# Recognition of a PaaI family thioesterase by a nanobody: side chains at a mixed helix and strand surface

## The surface and the starting contacts

The target was a PaaI family thioesterase from unclassified *Salinisphaera*. The chosen site set a mixed chemical problem: greasy side chains lay close to acidic ones, across helices, strands and loops. A binder there had to bury nonpolar surface without stranding charge. Every structure described here was modelled, and every change in binding was computed, not observed at the bench. Whether any of these designs binds in reality is unknown.

Target sequence: MSEVSPADIERMIADNVDLAEGFRFEVLDLADGARVKLHYNDRMLRLGGTISGPVLMMLVDTAMYAAVIAHAEHGQYGVTSHLNIEFLRRPPPAALIAKARLLRVGRRQVTGTVVIHSEGESRPVLHATGGYALFPPVRGA

Starting nanobody, the first baseline: EVQLVESGGGLVQAGESLRLSCAASGSIEGFFVMGWYRQPPGKQREGVAAIYRLGATLYAESVKGRFAISKANAKNTVYLQMNSLRPEDTAVYYCKVVQALERYWGQGTQVTVSS

Co-folded model of the target and the binder:
């Protein structure tokens, strides 16, 4: 349970939102946290032709959750404690790559960052910092 | 572990509205995604709507514009507002949530739409 592959997380996300033409996430790797791709879908757009804020926030949460599950003991039970988001650029209708990095992994708290780029672009569209509260069980129980 | 109780189903006429509720036994703030599924008579269960914990929503094409999913964290409840109901919306509706990479289902509530 403490060792979860990119494919395992990817399948679990897909299994839990089984809607036609839903959001499609791909977990690219977990080596230094998590890199998660959100494949482009026209349903991501707001009026005006840019990807909506709620979609970006969902991708931040997904990338952090993947990193926490992969790298923190009992991370699957964690809850977001805080999230500060800077929207840097309006994202065009393209796939997005989120890179989550964990800055500190403690017994009861994880702190990390997420940067999102449009696929193929060097300038980020979003930067976030945040934390997860963890609830470790009594050992041996 | 997580218990889900659906309510709000019933018999209605085409064009009317219903609101389904799914009450969870605990806090829904930790649920990654929450959703509604339905099983029409003689057909496979299909997804209807989903809401991610930070507010993004998805809808099946057949219900888009007529149904709205929402949640109230303070009440630990997920809702499905169903407007402009049609006979083809007749189904058992199920609530589903995901926590800690595990799926939990409610027992279902019957919605019947007469012509």
């Amino acid at each position: 349970m403490s060792e979860v592959s990119p494919a395992d997380i990817e399948r679990m996300i897909a299994d839990n939102v089984d809607l036609a033409e839903g959001f499609r996430f791909e977990v690219l790797d977990l080596a230094d946290g998590a890199r998660v791709k959100l494949h482009y879908n026209d349903r991501m757009l707001r009026l005006g032709g840019t990807i909506s804020g709620p979609v970006l926030m969902m991708l931040v949460d997904t990338a952090m959750y993947a990193a926490v599950i992969a790298h923190a003991e009992h991370g699957q039970y964690g809850v977001t404690s805080h999230l500060n988001i800077e929207f840097l650029r309006r994202p065009p209708p393209a796939a997005l790559i989120a890179k989550a990095r964990l800055l500190r992994v403690g017994r009861r708290q994880v702190t990390g960052t997420v940067v999102i780029h449009s696929e193929g672009e060097s300038r980020p569209v979003l930067h976030a910092t945040g934390g997860y509260a963890l609830f470790p069980p009594v050992r041996g129980a | 572990e997580v218990q889900l109780v659906e309510s709000g189903g019933g018999l209605v006429q085409a064009g009317e509205s219903l609101r389904l509720s799914c009450a969870a036994s605990g806090s829904i703030e930790g649920f990654f995604v929450m959703g509604w599924y339905r099983q029409p008579p003689g057909k496979q269960r299909e997804g209807v709507a989903a809401i991610y914990r930070l507010g993004a929503t998805l809808y099946a094409e057949s219900v888009k514009g007529r149904f709205a999913i929402s949640k109230a964290n303070a009440k630990n409840t997920v809702y499905l507002q169903m407007n402009s109901l049609r006979p083809e919306d007749t189904a058992v509706y199920y609530c589903k949530v995901v926590q800690a990479l595990e799926r939990y289902w409610g027992q279902g509530t019957q919605v019947t739409v007469s012509s």

Residues were numbered sequentially along each chain, not by an antibody scheme. On the target, one helical stretch offered Met57, Met58, Asp61, Thr62 and Tyr65, and an earlier one offered Met12, Asp15 and Asn16. Strand residues Gly78, Val79 and Thr80 lay alongside, as did loop residues Leu19, Phe23, Gln76 and Tyr77. In the starting model, the binder's Glu61 also formed a salt bridge with target Arg43.

## CDR1 and CDR2 over the helices

One variant combined Phe32 to Val in CDR1 with Leu54 to Gln and Tyr59 to Asp in CDR2. It was predicted to bind far worse, and the baseline stood. Phe32 had rested on target Ile13, Thr62 and Tyr65, Leu54 on Met57 and Asp61, while Tyr59 only grazed Leu19. The new side chains could not be placed reliably. Valine's smaller, non-aromatic surface may have contributed.

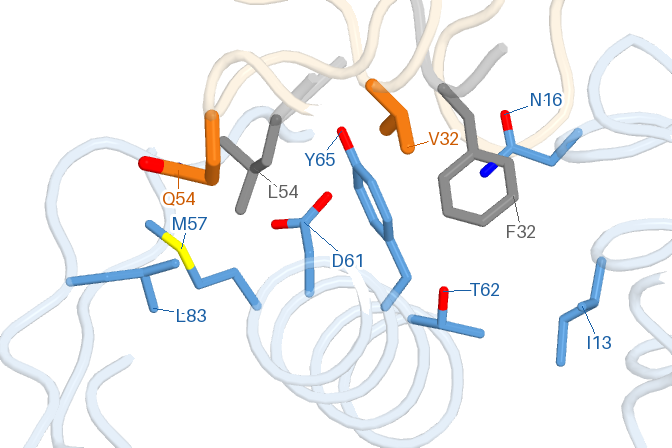
Phe32 to Val and Leu54 to Gln near target Ile13, Met57, Asp61, Thr62 and Tyr65, with the old side chain gray, the new one orange and the target's residues blue. In every panel, a dashed line is a polar contact in that particular model; the discussion ignores those that don't recur across predictions.

The next variant carried Val33 to Tyr in CDR1, and Ala50 to Gly and Tyr52 to Pro in CDR2. Predicted binding was far weaker, so the baseline was kept. Val33 had touched target Asn16, Ala50 had lightly met Leu19, and Tyr52 had lain against Phe23, Phe25 and Met58. No trustworthy contacts emerged for the replacements. Proline's lack of an aromatic ring probably cost contact at position 52.

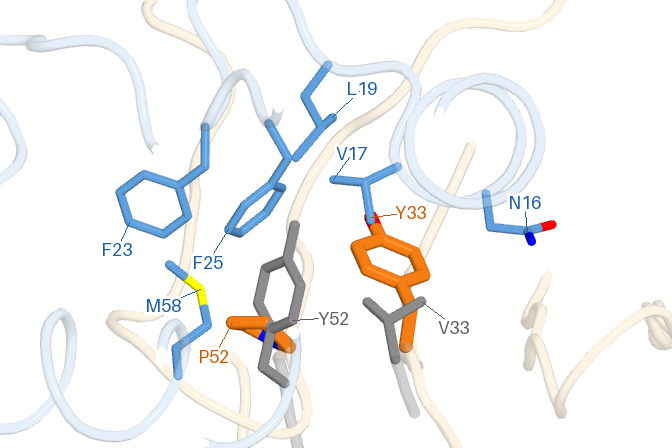
Tyr52 to Pro and Val33 to Tyr, laid onto the earlier design's pose, near target Asn16, Phe23, Phe25 and Met58.

Ala50 to Leu and Leu54 to Phe in CDR2 were then joined to Ala100 to Pro in CDR3. This set was predicted to be very harmful, and the baseline did not change. Ala50 had made slight contact with target Leu19, Leu54 had sat on Met57 and Asp61, and Ala100 had met Gln76 and Tyr77. The new arrangement was uncertain, though the added bulk at positions 50 and 54 may have fitted poorly.

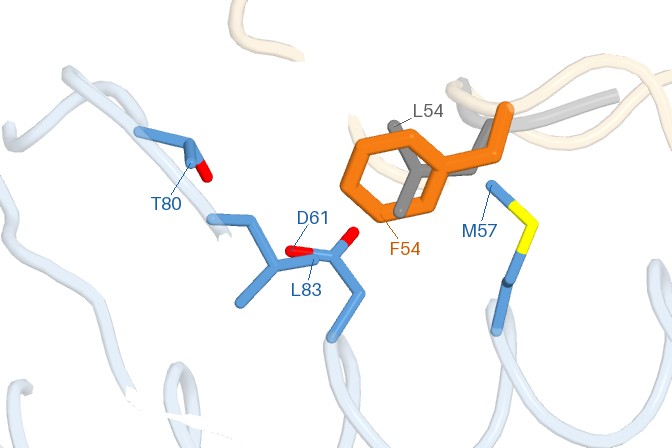
Leu54 to Phe, laid onto the earlier design's pose, near target Met57, Asp61, Thr80 and Leu83.

Another variant held Tyr52 to Leu, Leu54 to Met and, in CDR3, Lys96 to Gln. It was predicted to bind worse, and the baseline remained. The original Tyr52 had covered target Phe23, Phe25 and Met58, Leu54 had covered Met57 and Asp61, and the Lys96 side chain had hydrogen-bonded to the backbone of Asp15. Replacement contacts were not resolved with confidence. Glutamine is uncharged, so a weaker attraction to acidic Asp15 was one plausible cost.

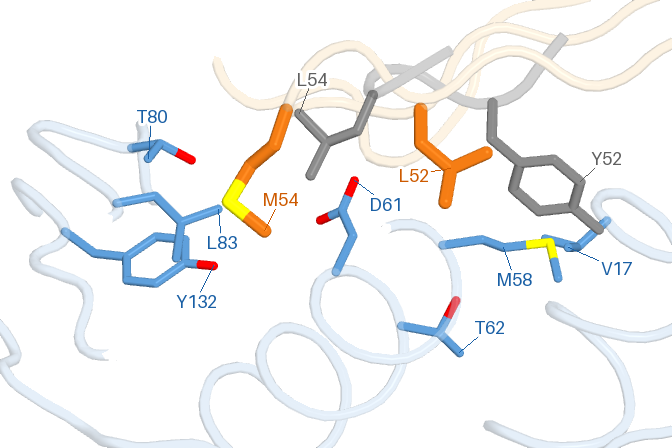
Tyr52 to Leu and Leu54 to Met near target Met58, Asp61, Thr80, Leu83 and Tyr132.

Tyr52 to Phe and Leu54 to Arg were combined with Arg103 to Pro in CDR3. Predicted affinity decreased greatly, leaving the baseline in place. Tyr52 and Leu54 had made the contacts already described, and Arg103 had come only marginally close to target Asp15. The model gave no dependable view of the new side chains. Proline removed a positive charge near that aspartate, which may have hurt.

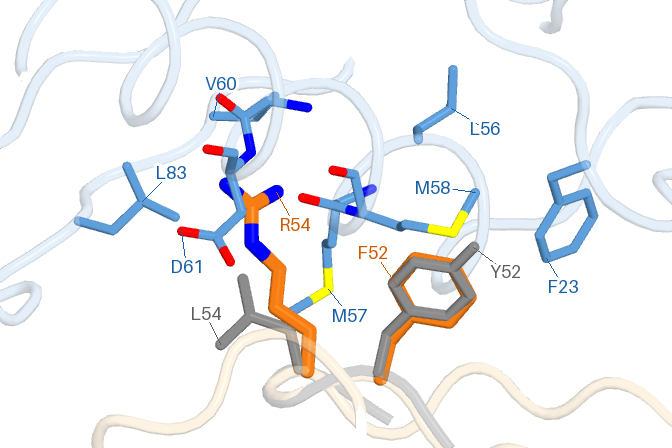
Leu54 to Arg and Tyr52 to Phe, laid onto the earlier design's pose, near target Phe23, Met57, Met58 and Asp61.

## CDR2 charge and the CDR3 tip

Here the replacements were Arg53 to Ser and Leu58 to Glu in CDR2, with Ala100 to Val in CDR3. The combination was predicted to impair binding severely, and the baseline was retained. Arg53 had paired with target Asp61 in a salt bridge and hydrogen-bonded to Tyr132; Leu58 had packed against Leu19, Gly22 and Phe23; Ala100 had met Gln76 and Tyr77. How the new residues sat was unclear. Glutamate probably suited the nonpolar surroundings of position 58 poorly.

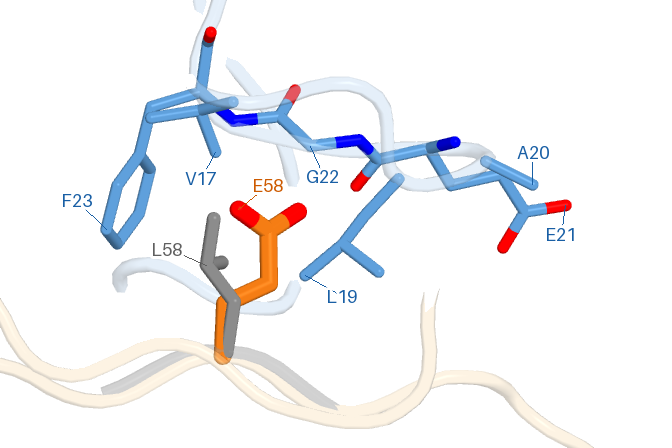
Leu58 to Glu, laid onto the earlier design's pose, near target Leu19, Ala20, Gly22 and Phe23.

Phe32 to Thr, Arg53 to Lys and Ala56 to Val formed the next variant. Predicted binding was far weaker, and the baseline carried over. Phe32 had contacted target Ile13, Thr62 and Tyr65, Arg53 had engaged Asp61 and Tyr132, and Ala56 had touched Met58. The replacements lacked a reliable placement. Lysine preserved the positive charge, so the small, non-aromatic threonine was a likelier source of loss, though this was not isolated.

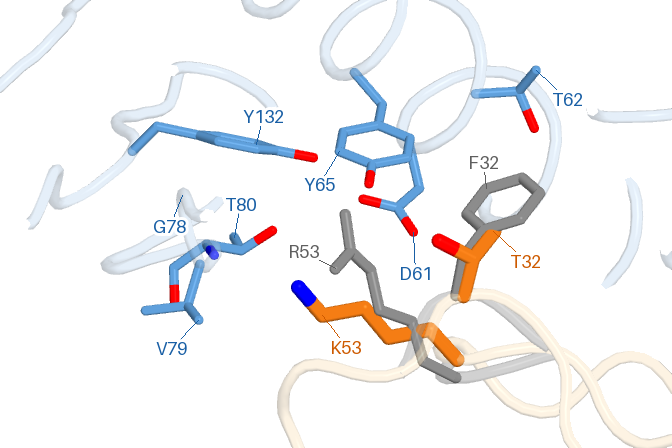
Arg53 to Lys and Phe32 to Thr, laid onto the earlier design's pose, near target Asp61, Thr62, Tyr65 and Tyr132.

A further variant brought together Gly30 to Asp in CDR1 and Lys96 to Arg and Ala100 to Thr in CDR3. It was predicted to be very harmful, so the baseline was not replaced. Gly30 had skimmed target Val79, Lys96 had hydrogen-bonded through its side chain to the Asp15 backbone, and Ala100 had met Gln76 and Tyr77. New contacts could not be assigned. Arginine kept the positive charge; aspartate, however, placed a negative one near nonpolar Val79, a possible penalty.

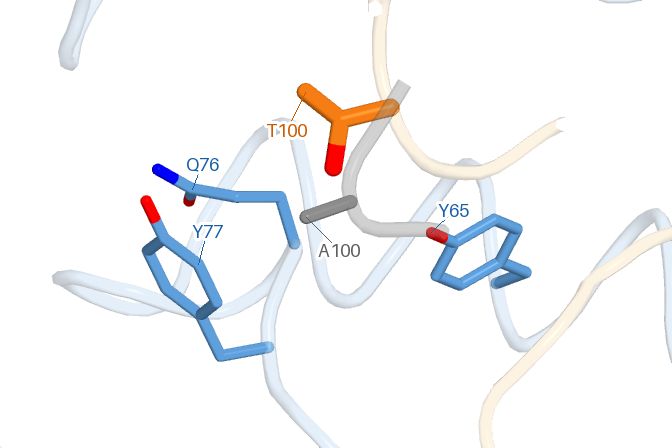
Ala100 to Thr, laid onto the earlier design's pose, near target Tyr65, Gln76 and Tyr77.

## CDR3 against the first helix

Ala50 to Thr accompanied two CDR3 replacements, Leu101 to Ala and Arg103 to Val. Predicted affinity fell sharply, and the baseline stayed. Leu101 had packed on target Met12, whereas Ala50 and Arg103 had made only slight contact with Leu19 and Asp15. The altered interface was not modelled confidently. Alanine offered less nonpolar surface to Met12, a probable contributor.

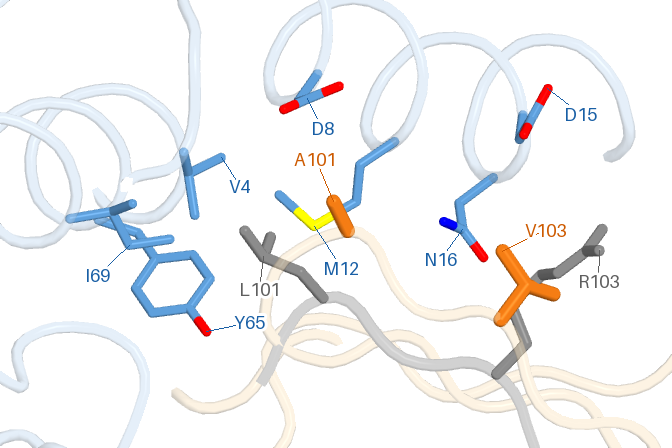
Leu101 to Ala and Arg103 to Val near target Val4, Met12, Asp15 and Ile69.

Tyr52 to Leu and Ala100 to Thr returned alongside Val98 to Tyr in CDR3. This variant was predicted to bind far worse, and the baseline was unaltered. Tyr52 had covered target Phe23, Phe25 and Met58, Val98 had rested on Asn16, and Ala100 had met Gln76 and Tyr77. Their successors had no settled positions in the model. Tyrosine's much greater size may have been hard to accommodate at position 98.

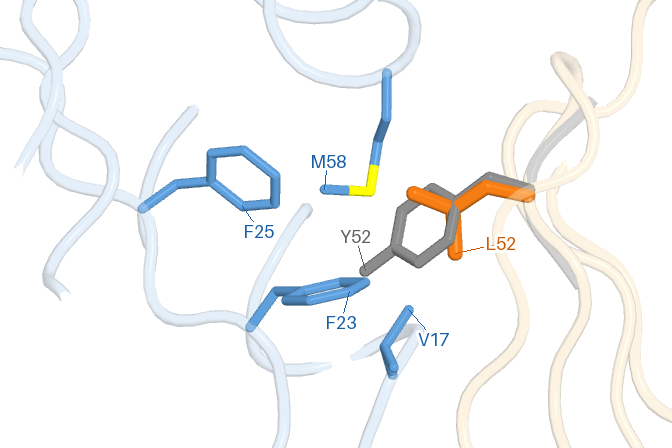
Tyr52 to Leu, laid onto the earlier design's pose, near target Phe23, Phe25 and Met58.

## The CDR1 aromatic and its neighbours

Phe32 to Tyr was tried with Ala50 to Gly and Thr57 to Leu. The set was predicted to impair binding, and the baseline held. Phe32 had packed on target Ile13, Thr62 and Tyr65; Ala50 and Thr57 had made only faint contact, with Leu19 and Phe23 respectively. The new contacts remained uncertain. Tyrosine kept the ring and added a hydroxyl, but the available contacts did not explain the loss.

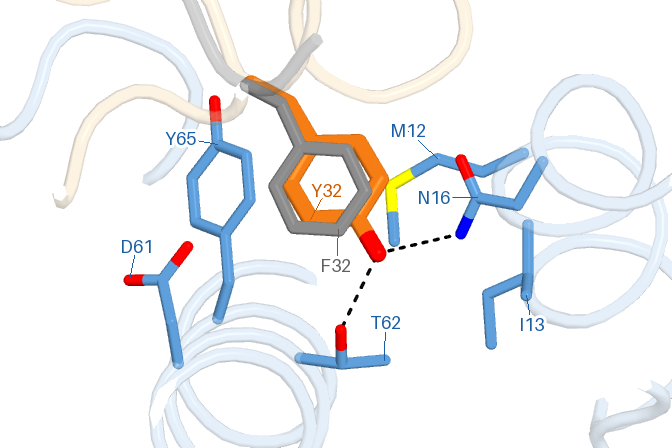
Phe32 to Tyr near target Met12, Ile13, Asp61, Thr62 and Tyr65.

The following variant contained Phe32 to Pro, Val33 to Tyr and Leu54 to Phe. Predicted binding was much weaker, and the baseline persisted. Phe32 had met target Ile13, Thr62 and Tyr65, Val33 had met Asn16, and Leu54 had met Met57 and Asp61. The model could not settle what replaced these contacts. Losing the aromatic ring at position 32 was a reasonable partial explanation.

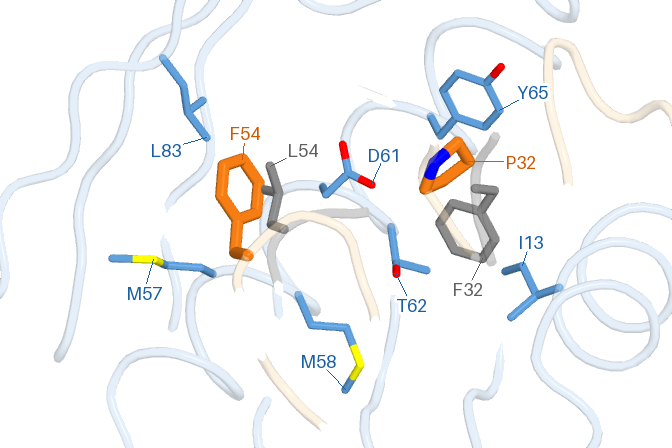
Leu54 to Phe and Phe32 to Pro near target Ile13, Met57, Asp61, Thr62 and Tyr65.

Val33 to His, Arg53 to Val and Leu101 to Met were next combined. They were predicted to be very harmful together, and the baseline was left as it was. Val33 had touched target Asn16, Arg53 had bonded with Asp61 and Tyr132, and Leu101 had packed on Met12. No firm replacement contacts were available. Valine could supply neither the charge nor the side-chain hydrogen bond of Arg53, which probably mattered.

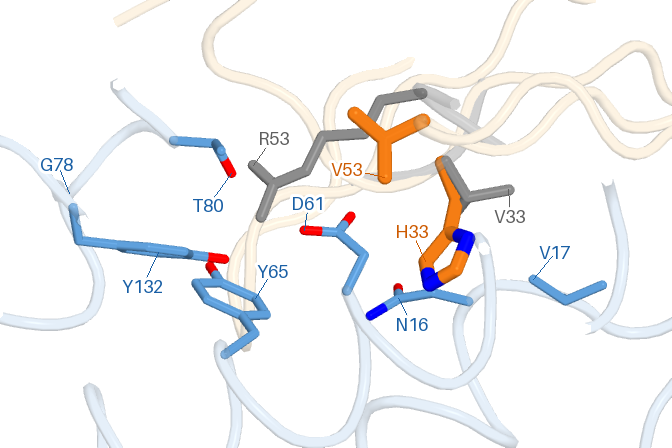
Arg53 to Val and Val33 to His, laid onto the earlier design's pose, near target Asn16, Asp61, Tyr65 and Tyr132.

## CDR1 and CDR3 beside the strand

This variant joined Glu29 to Ala and Gly30 to Ser in CDR1 with Ala100 to Gly in CDR3. It was predicted to bind better and became the new baseline. Glu29 had made no steady contact, but Ala29 packed on target Val79. Residue 30 went from a slight touch on Val79 to contact with Tyr77. Ala100 had packed on Gln76 and Tyr77; Gly100 instead made a backbone hydrogen bond to Tyr65. Elsewhere, Phe32 gained Met12 and Asp61, and Arg53 gained Tyr65, while Tyr52 lost Phe23. Removing a charge near Val79 may have helped, but the three effects were not separated.

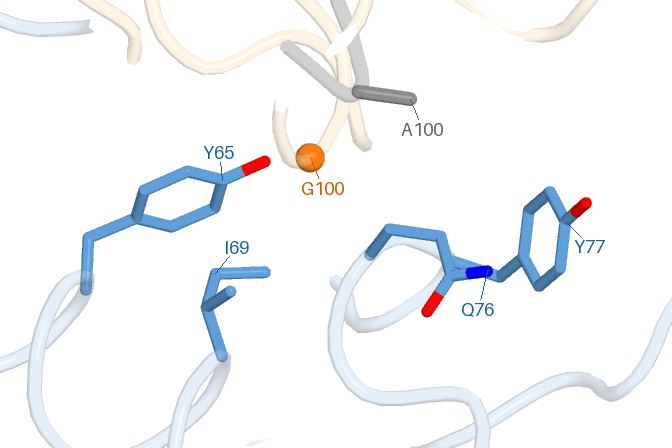
Ala100 to Gly near target Tyr65, Ile69, Gln76 and Tyr77.

On this new baseline, Phe32 to Ser was combined with Gly100 to Asp and Arg103 to Lys. Predicted affinity dropped sharply, and the baseline was kept. Phe32 had packed on target Met12, Asp61, Thr62 and Tyr65, and Gly100 had used its backbone to bond Tyr65. Arg103 had formed a salt bridge with Asp15 and a side-chain hydrogen bond to the Arg11 backbone. The substituted residues were not placed with confidence. Serine's small, polar side chain was probably a poor substitute for the phenylalanine.

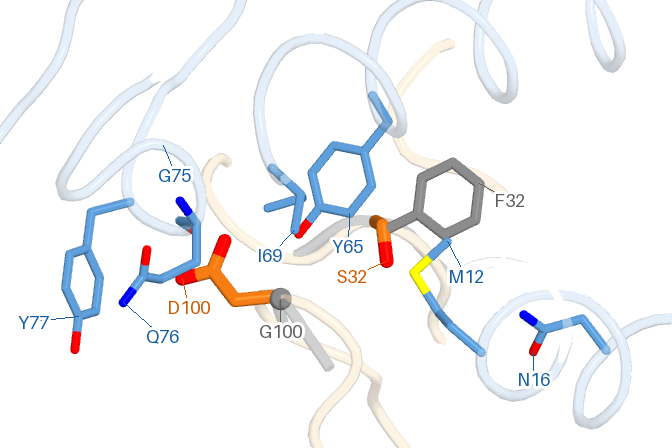
Phe32 to Ser and Gly100 to Asp, laid onto the earlier design's pose, near target Met12, Tyr65, Gln76 and Tyr77.

## CDR2 and the ends of the interface

Tyr52 to Leu, Leu58 to His and Arg103 to Tyr made up another variant. It was predicted to be very harmful, and the baseline endured. Tyr52 had packed on target Met58, Leu58 on Ala20 and Met58, and Arg103 had held its salt bridge with Asp15. Confident new contacts were absent. Tyrosine could not maintain that salt bridge, a likely part of the loss.

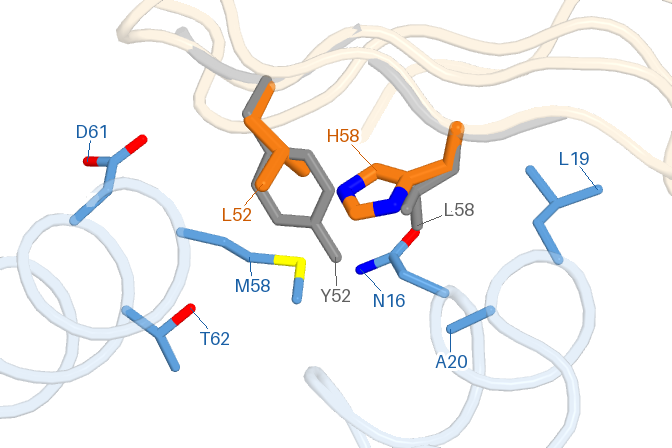
Leu58 to His and Tyr52 to Leu, laid onto the earlier design's pose, near target Leu19, Ala20, Met58 and Asp61.

Phe32 to Tyr was then paired with Arg53 to Leu and Leu101 to Phe. Predicted binding was far weaker, and the baseline again stood. Phe32 had faced target Met12, Asp61, Thr62 and Tyr65; Arg53 had bridged to Asp61 and bonded to Tyr132; Leu101 had packed among Val4, Asp8, Met12 and Ile69. The modelled replacements were too uncertain to interpret. Phenylalanine may have been too large for Leu101's surroundings.

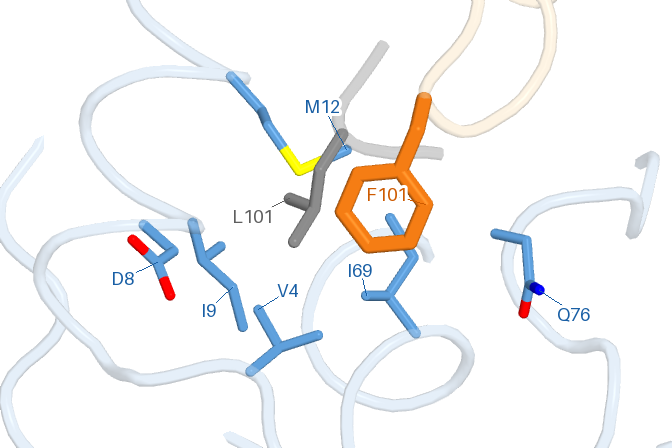
Leu101 to Phe near target Val4, Asp8, Met12 and Ile69.

Ser30 to Phe in CDR1 was joined to Tyr52 to Trp and Leu54 to Asn in CDR2. The variant was predicted to improve binding and became the baseline. Ser30 had met only target Tyr77, whereas Phe30 packed on Tyr77, Gly78, Val79 and Phe135. Trp52 kept Met58 and added Asp61. Leu54 had packed on Asp61 and Thr80; Asn54 packed on Met57, Asp61 and Leu83, with side-chain hydrogen bonds to Asp61 and the Met57 backbone and a backbone hydrogen bond to Asp61. Arg53 lost its salt bridge with Asp61 but gained a side-chain hydrogen bond to the Gly78 backbone. Gln99 exchanged packing on Tyr77 for a similar bond to the Gln76 backbone, and Leu58 lost Met58. Phe30's larger aromatic surface probably helped, although no replacement was tested alone.

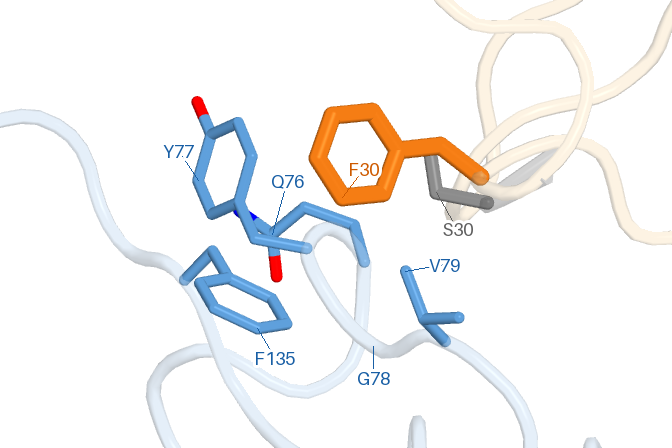
Ser30 to Phe near target Gln76, Tyr77, Gly78, Val79 and Phe135.

## The assembled interface and its requirements

This last baseline was the best design overall. It was predicted to bind far better than the starting nanobody, through an interface modelled with moderate confidence.

Best design: EVQLVESGGGLVQAGESLRLSCAASGSIAFFFVMGWYRQPPGKQREGVAAIWRNGATLYAESVKGRFAISKANAKNTVYLQMNSLRPEDTAVYYCKVVQGLERYWGQGTQVTVSS

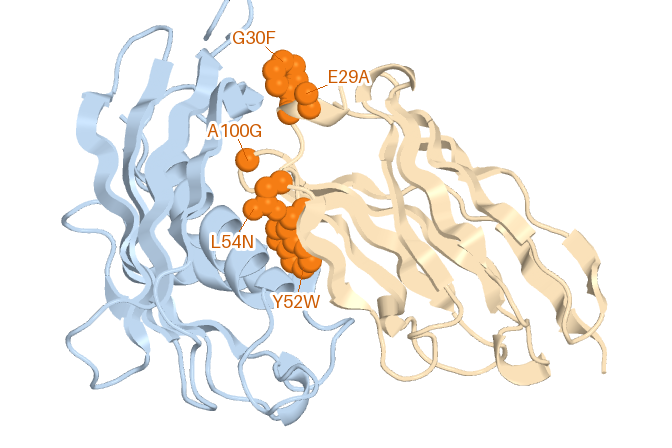
The whole final complex, with the target pale blue, the binder pale orange and the side chains that differ from the start shown as orange spheres.

The predictions favored a broad aromatic at position 30 against target Tyr77, Val79 and Phe135, beside a small nonpolar residue at 29. They also favored phenylalanine at 32 and tryptophan at 52, over Tyr65 and Met58 respectively. Asparagine at 54 suited the mix of Asp61 and exposed backbone. Arginine at 53 stayed useful in the model even after its salt bridge was lost, through hydrogen bonds and contact with Tyr132.

At the other end, leucine at 101 filled a nonpolar patch around Met12 and Ile69, while Lys96 and Arg103 answered Asp15. Leucine at 58 suited Ala20 and Phe23, and glycine at 100 allowed a backbone bond to Tyr65.

The predictions advised against shrinking Phe32, putting acidic or polar groups at 58, or adding side chains at 100. They also gave no support for replacing Arg53, Leu101 or Arg103, even with similar residues. These cautions remained provisional, because every variant changed three positions at once and no single replacement was isolated.